The target was a PCI domain-containing protein.

Target sequence: MDISEFNEHLIAIRELMIQEKYSDALVTIDMLKELDKKGDNDFSYNLMHQLYQLDSNCRSAFHQQIILKIINDKFDKKQSINFTELSQILRENDKLKIDDEVLKKEVELLILRNLLKCKIEGNQIIFLT

Starting antibody Fv (heavy chain H:, light chain L:, each numbered sequentially): VH: QVQLQESGPGLVKPSETLSLTCTVSGFSISKSNWHWVRQAPGKGLEWLGVITKNGKTYYNTPFTSRLTISVDTSKNQFSLKLSSVTAADTAVYYCAREYMFSLDHWGQGTLVTVSS VL: EIVLTQSPDFQSVTPKEKVTITCRASQSLSSPLHWYQQKPDQSPKLLIKHSAILASGIPSRFSGSGSGTDFTLTINSLEAEDAATYYCQQKNKDPFTFGQGTKLEIK

Structure prediction before any mutation:
Amino acid sequence: MDISEFNEHLIAIRELMIQEKYSDALVTIDMLKELDKKGDNDFSYNLMHQLYQLDSNCRSAFHQQIILKIINDKFDKKQSINFTELSQILRENDKLKIDDEVLKKEVELLILRNLLKCKIEGNQIIFLT
Amino acid sequence: QVQLQESGPGLVKPSETLSLTCTVSGFSISKSNWHWVRQAPGKGLEWLGVITKNGKTYYNTPFTSRLTISVDTSKNQFSLKLSSVTAADTAVYYCAREYMFSLDHWGQGTLVTVSS
Amino acid sequence: EIVLTQSPDFQSVTPKEKVTITCRASQSLSSPLHWYQQKPDQSPKLLIKHSAILASGIPSRFSGSGSGTDFTLTINSLEAEDAATYYCQQKNKDPFTFGQGTKLEIK
């Protein structure tokens, strides 16, 4: 894979992320990371920096998308849930093992984006209805 | 601007070798991976194999003993040889360019009939 | 080996109808899924790349999406020229594989 082709993959990743198709974007991100690990390609540091930036952003957005879906589908009309309960559902239903500190940060980002109307008190997520 | 054209005999006798050439224009053959795909009449697409820019070949499992793909960089061409053909090898044969893990340019296809 | 299974094999469709074609992979893909359109007596044409990105010159009525092993191709308002056979394709570690095809015909 040459530098031009790599850059077109980065463009494709960004387009998928704009469409909120994060799982599709992660397939290409992971593929490019594997190609870099094998050392068969001479990618610039700038391109690799862009890839890792997209990787971090896309994974966070993917986690937020899943968390929001779970909360809207499974906890509608609940007064609160705890992070342990949410973490268990993520592992069981979506096979995602997310560190508790990362999970808290993703919920905080959803609140800051006004996608969740709730507050965090200790280990609890309290819905503001 | 990238164009691919298959060429070769349209009729091949059973037990003989089917031989096709794909001529590439508007792009250097050394800079991509090149595929052969065939389609029996009324059937779906069947991937045959690839020659990579590094000269490595990978063949679909049913064809590993009969299929040879080669490249001639001086003529900007790549070729298919399929030995010991039978009527089951009657198909339209396509050459194609790989770009970003997809086949973005295809030849027009050439029908090869295996018949006595 | 990864097997791509498309549904349906065949569908008779009415113009302006919304049409959905599925492609299911036998295991999670490690590379992007692509879609091709083949009109009668023509070569296949790349239609959708990376499961959701339209190839150059493809009308916006076409869209694609996927999750894990399940992928869809949607035509939001079918036109007569969309009568064709559609194939999904992937490249895992080794060879390309195609789905068996989905043929759309106009009623």
């Amino acid at each position: 894979m040459d530098i031009s082709e790599f850059n077109e993959h980065l463009i494709a990743i960004r387009e998928l992320m704009i469409q909120e198709k994060y799982s599709d974007a992660l397939v290409t991100i992971d593929m490019l990371k594997e190609l870099d690990k094998k050392g068969d390609n001479d990618f610039s540091y700038n391109l690799m920096h862009q890839l890792y930036q997209l990787d971090s952003n896309c994974r966070s957005a993917f986690h937020q998308q899943i968390i929001l879906k779970i909360i809207n589908d499974k906890f509608d009309k609940k007064q609160s849930i705890n992070f342990t309960e949410l973490s268990q559902i993520l592992r069981e239903n979506d096979k995602l093992k997310i560190d508790d500190e990362v999970l808290k940060k993703e919920v905080e980002l959803l609140i800051l984006r006004n996608l969740l109307k709730c507050k965090i008190e200790g280990n609890q997520i309290i819905f503001l209805t | 601007q990238v164009q691919l054209q298959e060429s070769g005999p349209g009729l091949v006798k059973p037990s003989e070798t089917l031989s096709l050439t794909c001529t590439v224009s508007g792009f250097s053959i050394s800079k991509s991976n090149w595929h052969w795909v065939r389609q029996a009449p009324g059937k779906g697409l069947e991937w045959l194999g690839v020659i990579t820019k590094n000269g490595k070949t990978y063949y679909n499992t049913p064809f590993t003993s009969r299929l040879t793909i080669s490249v001639d960089t001086s003529k900007n061409q790549f070729s298919l040889k399929l030995s010991s053909v039978t009527a089951a090898d009657t198909a339209v044969y396509y050459c194609a360019r790989e770009y970003m893990f997809s086949l973005d340019h295809w030849g027009q296809g050439t029908l090869v009939t295996v018949s006595s | 080996e990864i097997v791509l299974t498309q549904s349906p094999d065949f569908q008779s469709v009415t113009p302006k109808e919304k049409v959905t074609i599925t492609c299911r992979a036998s295991q999670s893909l490690s590379s992007p899924l692509h879609w091709y359109q083949q009109k009668p007596d023509q070569s296949p044409k790349l239609l959708i790349k990376h499961s959701a990105i339209l190839a150059s010159g493809i009308p916006s009525r076409f869209s694609g999406s996927g999750s894990g092993t399940d992928f869809t191709l949607t035509i939001n308002s079918l036109e007569a020229e969309d009568a064709a056979t559609y194939y999904c394709q992937q490249k895992n570690k080794d060879p390309f594989t195609f789905g068996q095809g989905t043929k759309l015909e106009i009623k």

All structures and changes in binding described here were computed, and none was measured.

## Variant 1

The first variant changed H:lysine 53 to arginine and L:isoleucine 53 to threonine. The lysine, in CDR-H2, grazed target Met1 and Glu5, while the isoleucine, in CDR-L2, rested against target Ala12, Glu15 and Leu16. Predicted affinity decreased sharply, and the starting design remained the current lead. No reliable pose emerged, but small, polar threonine may have covered that helical patch poorly.

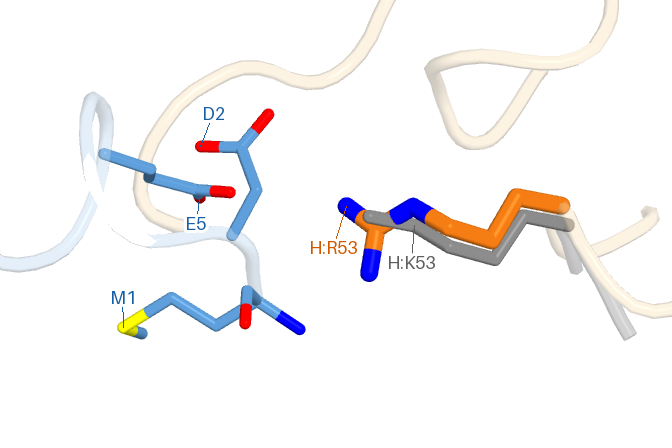
H:lysine 53 to arginine, overlaid on the earlier pose, with the old side chain gray, the new one orange and target Met1, Asp2 and Glu5 blue. Here and below, any dashes link polar atoms that lie close in one sampled model; the description keeps to bonds found in a majority of the models.

## Variant 2

Two CDR-H3 mutations took H:tyrosine 99 to histidine and H:phenylalanine 101 to threonine. The tyrosine lay against target Glu5 and Glu8, hydrogen bonding to the latter, and the phenylalanine contacted target Met1 and Met31. This variant came out ahead in the prediction and became the current lead. H:His99 kept the Glu8 bond, H:Thr101 kept Met31, and the backbone of framework L:Gly66 gained a hydrogen bond to target Asp24. Smaller side chains may have let the Fv settle differently.

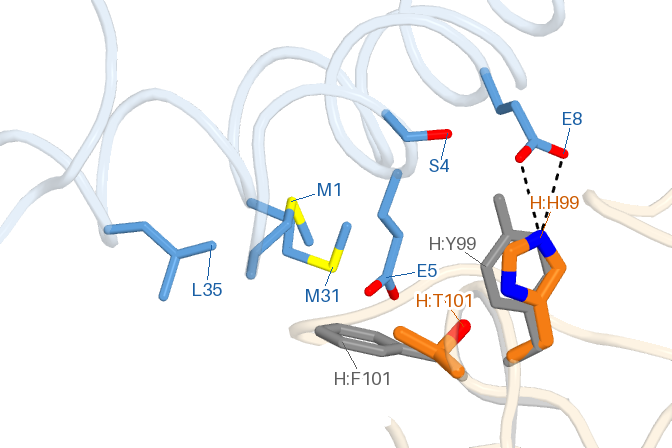
H:tyrosine 99 to histidine and H:phenylalanine 101 to threonine, near target Met1, Glu5, Glu8 and Met31.

## Variant 3

Changing L:serine 51 to alanine and L:isoleucine 53 to phenylalanine altered a hydrogen-bond partner of target Asp24 and the residue covering target Ala12, Glu15 and Leu16. The pair ranked far worse and could not be placed confidently. Alanine lacks the bonding hydroxyl, and phenylalanine may have been too bulky.

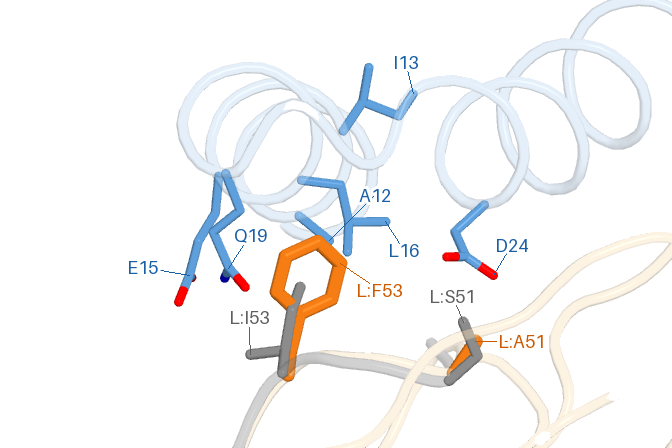
L:serine 51 to alanine and L:isoleucine 53 to phenylalanine, overlaid on the earlier pose near target Ala12, Leu16 and Asp24.

## Variant 4

This variant combined H:methionine 100 to leucine with H:threonine 101 to serine. The methionine touched target Glu8 and His9 and made a backbone hydrogen bond to Glu5, while the threonine met target Met31. It was a much poorer predicted binder. Without a dependable pose the cause stayed uncertain, though threonine's methyl group may have mattered against Met31.

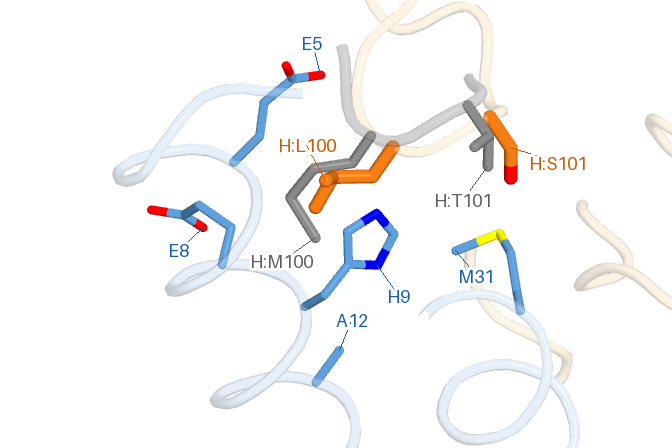
H:methionine 100 to leucine and H:threonine 101 to serine, with target Glu5, Glu8, His9 and Met31.

## Variant 5

In CDR-L1, the mutations were L:leucine 29 to asparagine and L:proline 32 to aspartate. The leucine brushed target Val27, and the proline sat against target Thr28 and Met31. Predicted affinity was far lower, with no trustworthy pose. Polar replacements probably suited this largely nonpolar surface badly, and losing proline may have loosened the loop.

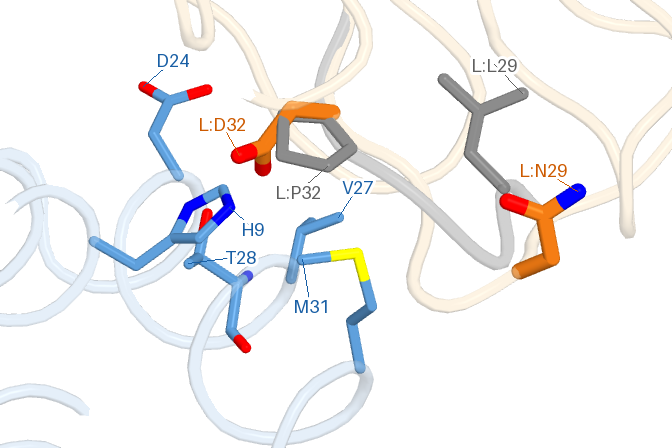
L:leucine 29 to asparagine and L:proline 32 to aspartate, overlaid on the earlier pose near target Val27, Thr28 and Met31.

## Variant 6

Next came L:leucine 29 to valine, at the edge of target Val27, and L:serine 51 to asparagine, at the hydrogen bond to target Asp24. Predicted affinity was essentially unchanged, so the current lead stayed. L:Val29 made no stable contact, while L:Asn51 kept the bond and leaned against Asp24. Elsewhere, L:Ser30, L:Pro32 and L:Ala52 gained contacts with target Asp30, Val27 and Asp24 respectively, but L:Gly64 lost its backbone bond to target Lys21. These shifts may have cancelled out.

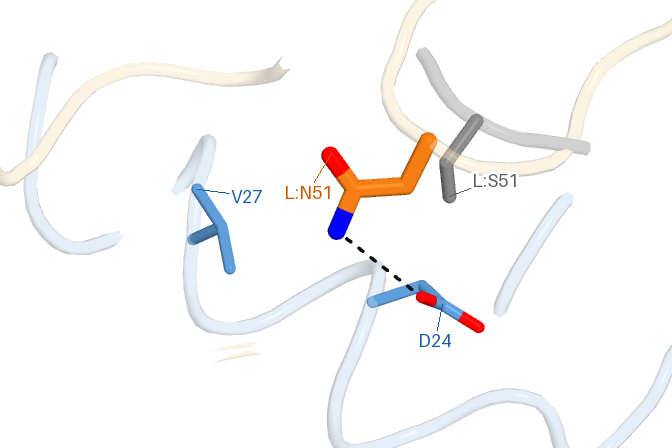
L:serine 51 to asparagine, beside target Asp24 and Val27.

## Variant 7

Here L:serine 31 to valine accompanied L:isoleucine 53 to methionine. The serine skimmed target Val27 and Met31, and the isoleucine covered target Ala12, Glu15 and Leu16. The variant came out far behind in the prediction, and its placement was unresolved. Methionine is also hydrophobic, so isoleucine's branched shape may have mattered, although the valine could equally have been responsible.

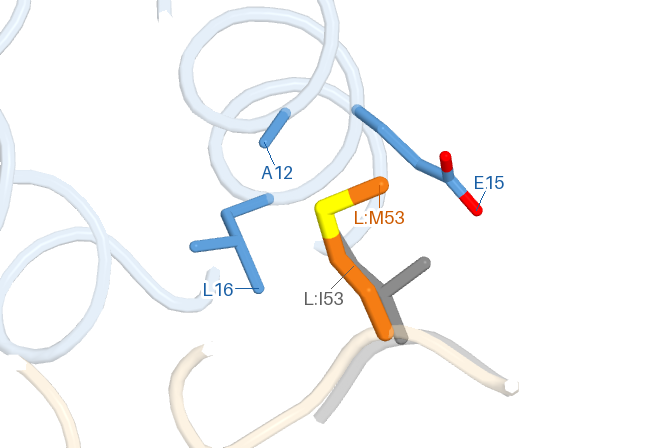
L:isoleucine 53 to methionine, overlaid on the earlier pose near target Ala12, Glu15 and Leu16.

## Variant 8

The mutations were H:lysine 53 to arginine and H:histidine 99 to tyrosine. In the current lead, the lysine only just reached target Asp2, and the histidine hydrogen bonded to target Glu8. Predicted affinity increased, and both were carried forward. H:Arg53 formed salt bridges with target Asp2 and Glu5, while the restored H:Tyr99 lay against Glu5 and Glu8 without the hydrogen bond. Arginine's broad guanidinium group plausibly suited the paired acids, though its contribution was not isolated.

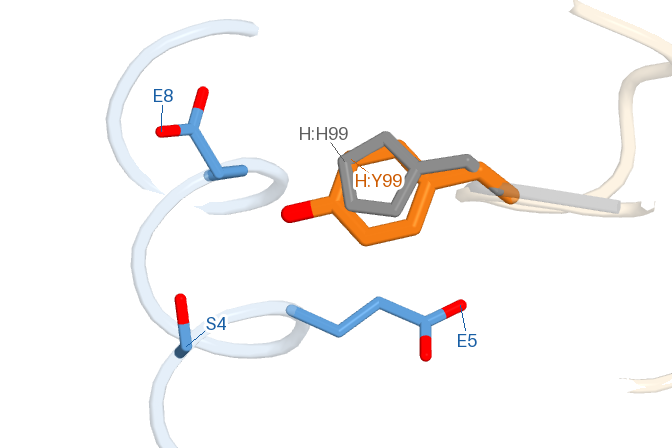
H:histidine 99 to tyrosine, with target Ser4, Glu5 and Glu8.

## Variant 9

This variant took H:tyrosine 99 to arginine and H:methionine 100 to leucine. The tyrosine contacted target Glu5 and Glu8, and the methionine touched Glu8 and His9 with its backbone bonded to Glu5. It ranked far worse. Yet H:Arg99 hydrogen bonded to target Ser4, touched Glu5 and formed a salt bridge with Glu8, while H:Leu100 kept methionine's contacts and added packing against Glu5. The contacts did not explain the loss.

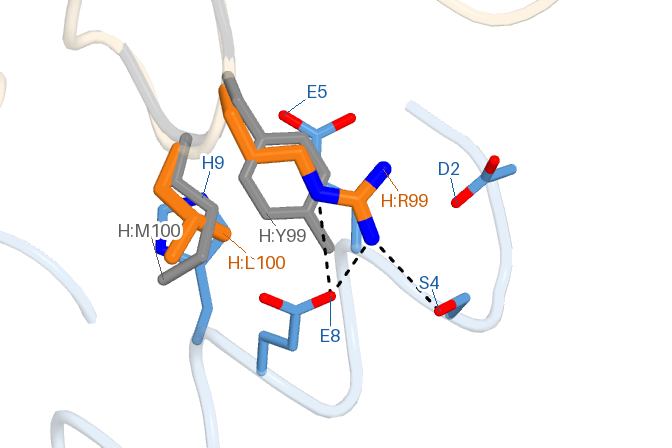
H:tyrosine 99 to arginine and H:methionine 100 to leucine, near target Ser4, Glu5, Glu8 and His9.

## Variant 10

H:methionine 100 to leucine was now paired with L:proline 95 to arginine. The methionine engaged target Glu5, Glu8 and His9, whereas the CDR-L3 proline had no persistent target contact. The result was a better predicted binder and became the current lead. H:Leu100 packed against all three residues without the backbone bond, and L:Arg95 made no stable contact. L:Ser51 gained packing against target Asp24, while H:Tyr99 lost its own against Glu8. Leucine may have fitted the helix better, or arginine may have acted indirectly through loop shape.

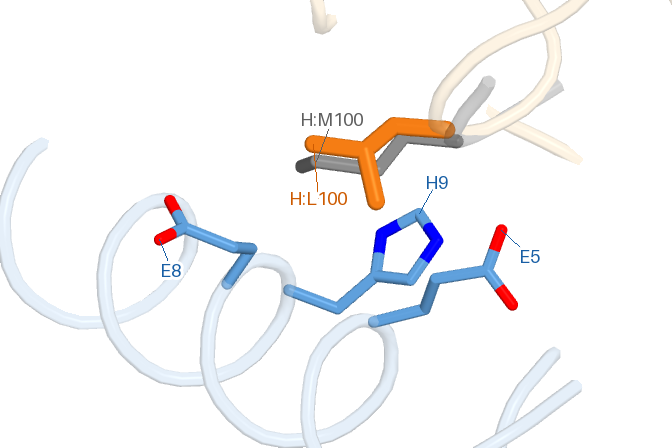
H:methionine 100 to leucine, against target Glu5, Glu8 and His9.

## Variant 11

Two packing residues changed, H:leucine 100 to methionine and L:isoleucine 53 to threonine. The first had covered target Glu5, Glu8 and His9, the second target Ala12, Glu15 and Leu16. Predicted affinity decreased steeply. H:Met100 recovered its earlier contacts and H:Tyr99 regained its packing and bond with Glu8, but L:Thr53 merely grazed Glu15 and Leu16. Uncovering that patch was the likelier cause, consistent with variant 1.

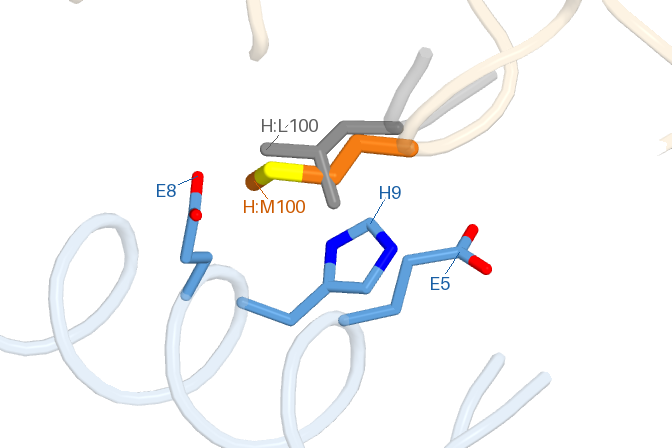
H:leucine 100 to methionine, against target Glu5, Glu8 and His9.

## Variant 12

H:leucine 100 to asparagine came with L:leucine 29 to phenylalanine. The heavy-chain leucine lay across target Glu5, Glu8 and His9, and the light-chain one brushed target Val27. The pair came out far behind in the prediction. H:Asn100 made a backbone bond to Glu5 but packed only against His9, and L:Phe29 found no lasting contact. H:Tyr99 regained Glu8, but L:Pro32 and L:Ser51 lost packing against target Thr28 and Asp24 respectively. Reduced nonpolar coverage and a disturbed CDR-L1 were both plausible causes.

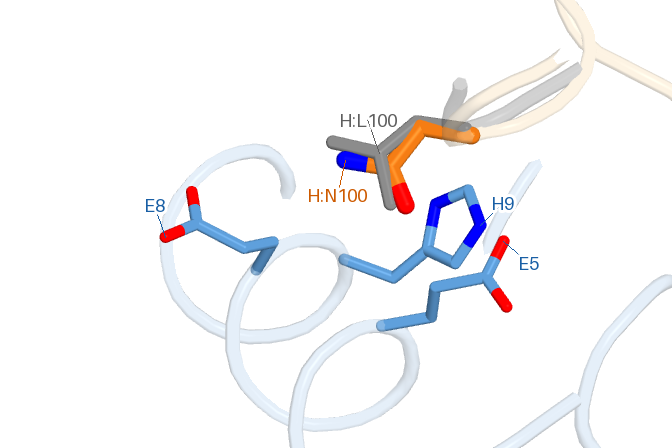
H:leucine 100 to asparagine, near target Glu5, Glu8 and His9.

## Variant 13

The light chain received L:serine 30 to aspartate and L:isoleucine 53 to valine. The serine lightly touched target Met31, and the isoleucine spanned target Ala12, Glu15 and Leu16. Predicted affinity was much lower. L:Val53 no longer reached Ala12, and L:Asp30 only skimmed target Val27 and Met31, although H:Tyr99 regained Glu8 and H:Leu100 gained a backbone bond to Glu5. Valine may have been too short, or the added negative charge unwelcome near an acidic target surface.

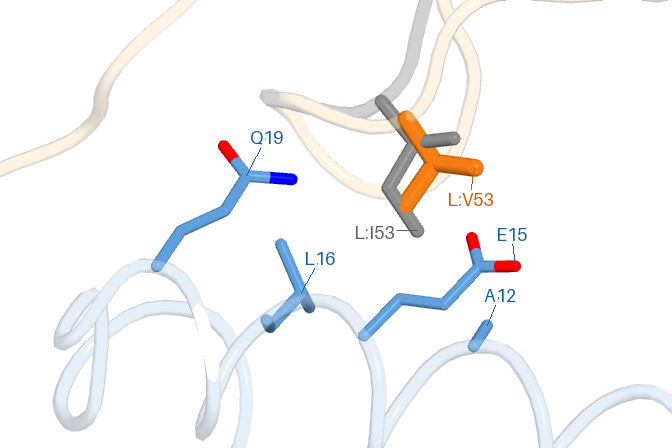
L:isoleucine 53 to valine, with target Ala12, Glu15, Leu16 and Gln19.

## Variant 14

This variant changed L:serine 31 to phenylalanine and L:serine 51 to glutamate. The former had marginal contact with target Val27 and Met31, while the latter touched and hydrogen bonded to target Asp24. It ranked far worse and yielded no credible pose. Glutamate was probably repelled by Asp24, and phenylalanine may have crowded the helix.

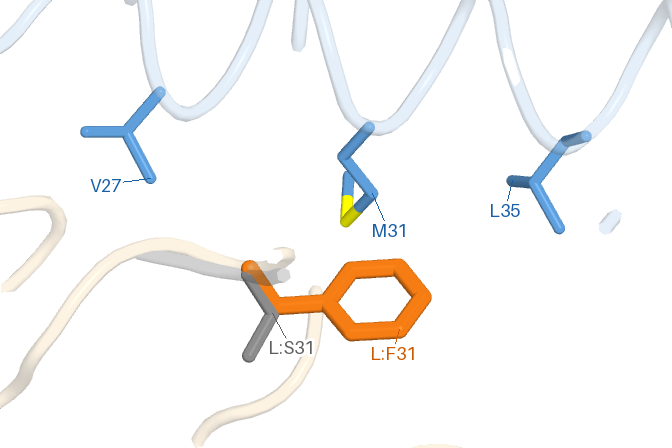
L:serine 31 to phenylalanine, overlaid on the earlier pose near target Val27, Met31 and Leu35.

## Variant 15

L:serine 30 to phenylalanine and L:serine 51 to arginine replaced a residue grazing target Met31 and one bonded to target Asp24. This was a far poorer predicted binder, with no reliable placement. Although arginine complements aspartate in charge, there may have been too little room for it, or for the phenylalanine.

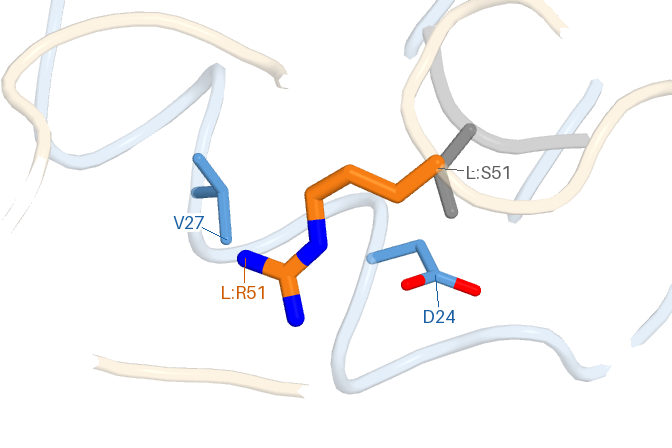
L:serine 51 to arginine, with target Asp24 and Val27.

## Variant 16

H:arginine 53 to lysine was combined with L:serine 51 to asparagine. The arginine bridged target Asp2 and Glu5, and the serine touched and bonded to target Asp24. Predicted affinity decreased greatly. H:Lys53 kept only the Glu5 salt bridge, while L:Asn51 preserved the Asp24 contacts. L:His50 gained packing against target His9, and L:Pro32 lost target Thr28. Since asparagine had been tolerated in variant 6, the missing Asp2 bridge was the likelier cause.

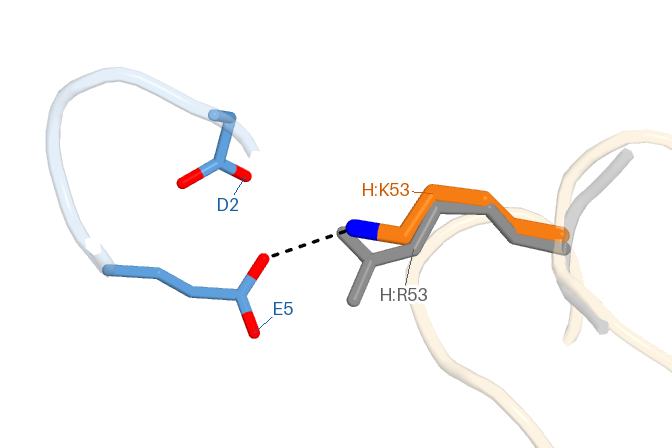
H:arginine 53 to lysine, beside target Asp2 and Glu5.

## The resulting design

Variant 10 was the best overall and ranked far better than the start. It carried H:lysine 53 to arginine, H:methionine 100 to leucine, H:phenylalanine 101 to threonine and L:proline 95 to arginine, and its interface was predicted with confidence.

Final sequence: VH: QVQLQESGPGLVKPSETLSLTCTVSGFSISKSNWHWVRQAPGKGLEWLGVITRNGKTYYNTPFTSRLTISVDTSKNQFSLKLSSVTAADTAVYYCAREYLTSLDHWGQGTLVTVSS VL: EIVLTQSPDFQSVTPKEKVTITCRASQSLSSPLHWYQQKPDQSPKLLIKHSAILASGIPSRFSGSGSGTDFTLTINSLEAEDAATYYCQQKNKDRFTFGQGTKLEIK

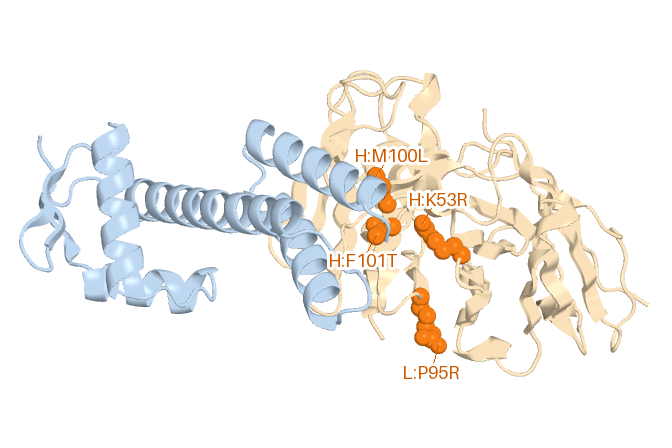
The whole final complex, with the target pale blue, the binder pale orange and side chains that differ from the start as orange spheres.

On the heavy chain, the predictions favored H:Arg53 bridging target Asp2 and Glu5, nonpolar H:Leu100 across target Glu5, Glu8 and His9, and compact H:Thr101 against target Met31. Tyrosine and histidine both served at H:99, while the role of L:Arg95 remained unexplained.

On the light chain, they favored branched, hydrophobic L:Ile53 over target Ala12, Glu15 and Leu16, a small hydrogen-bond donor at L:51 facing target Asp24, and L:Pro32 against target Thr28 and Met31. The remaining contacts came from residues never mutated: L:His50 bonded to target His9 and touched Ala12 and Thr28, L:Ala52 met target Lys21, and the L:Gly64 and L:Gly66 backbones bonded to Lys21 and Asp24 respectively.

Because mutations came in pairs, each preference is an inference. With that caution, the predictions favored avoiding replacement of L:Ile53, long charged residues at L:51, bulkier or acidic residues at L:30 to L:32, arginine at H:99 and asparagine at H:100.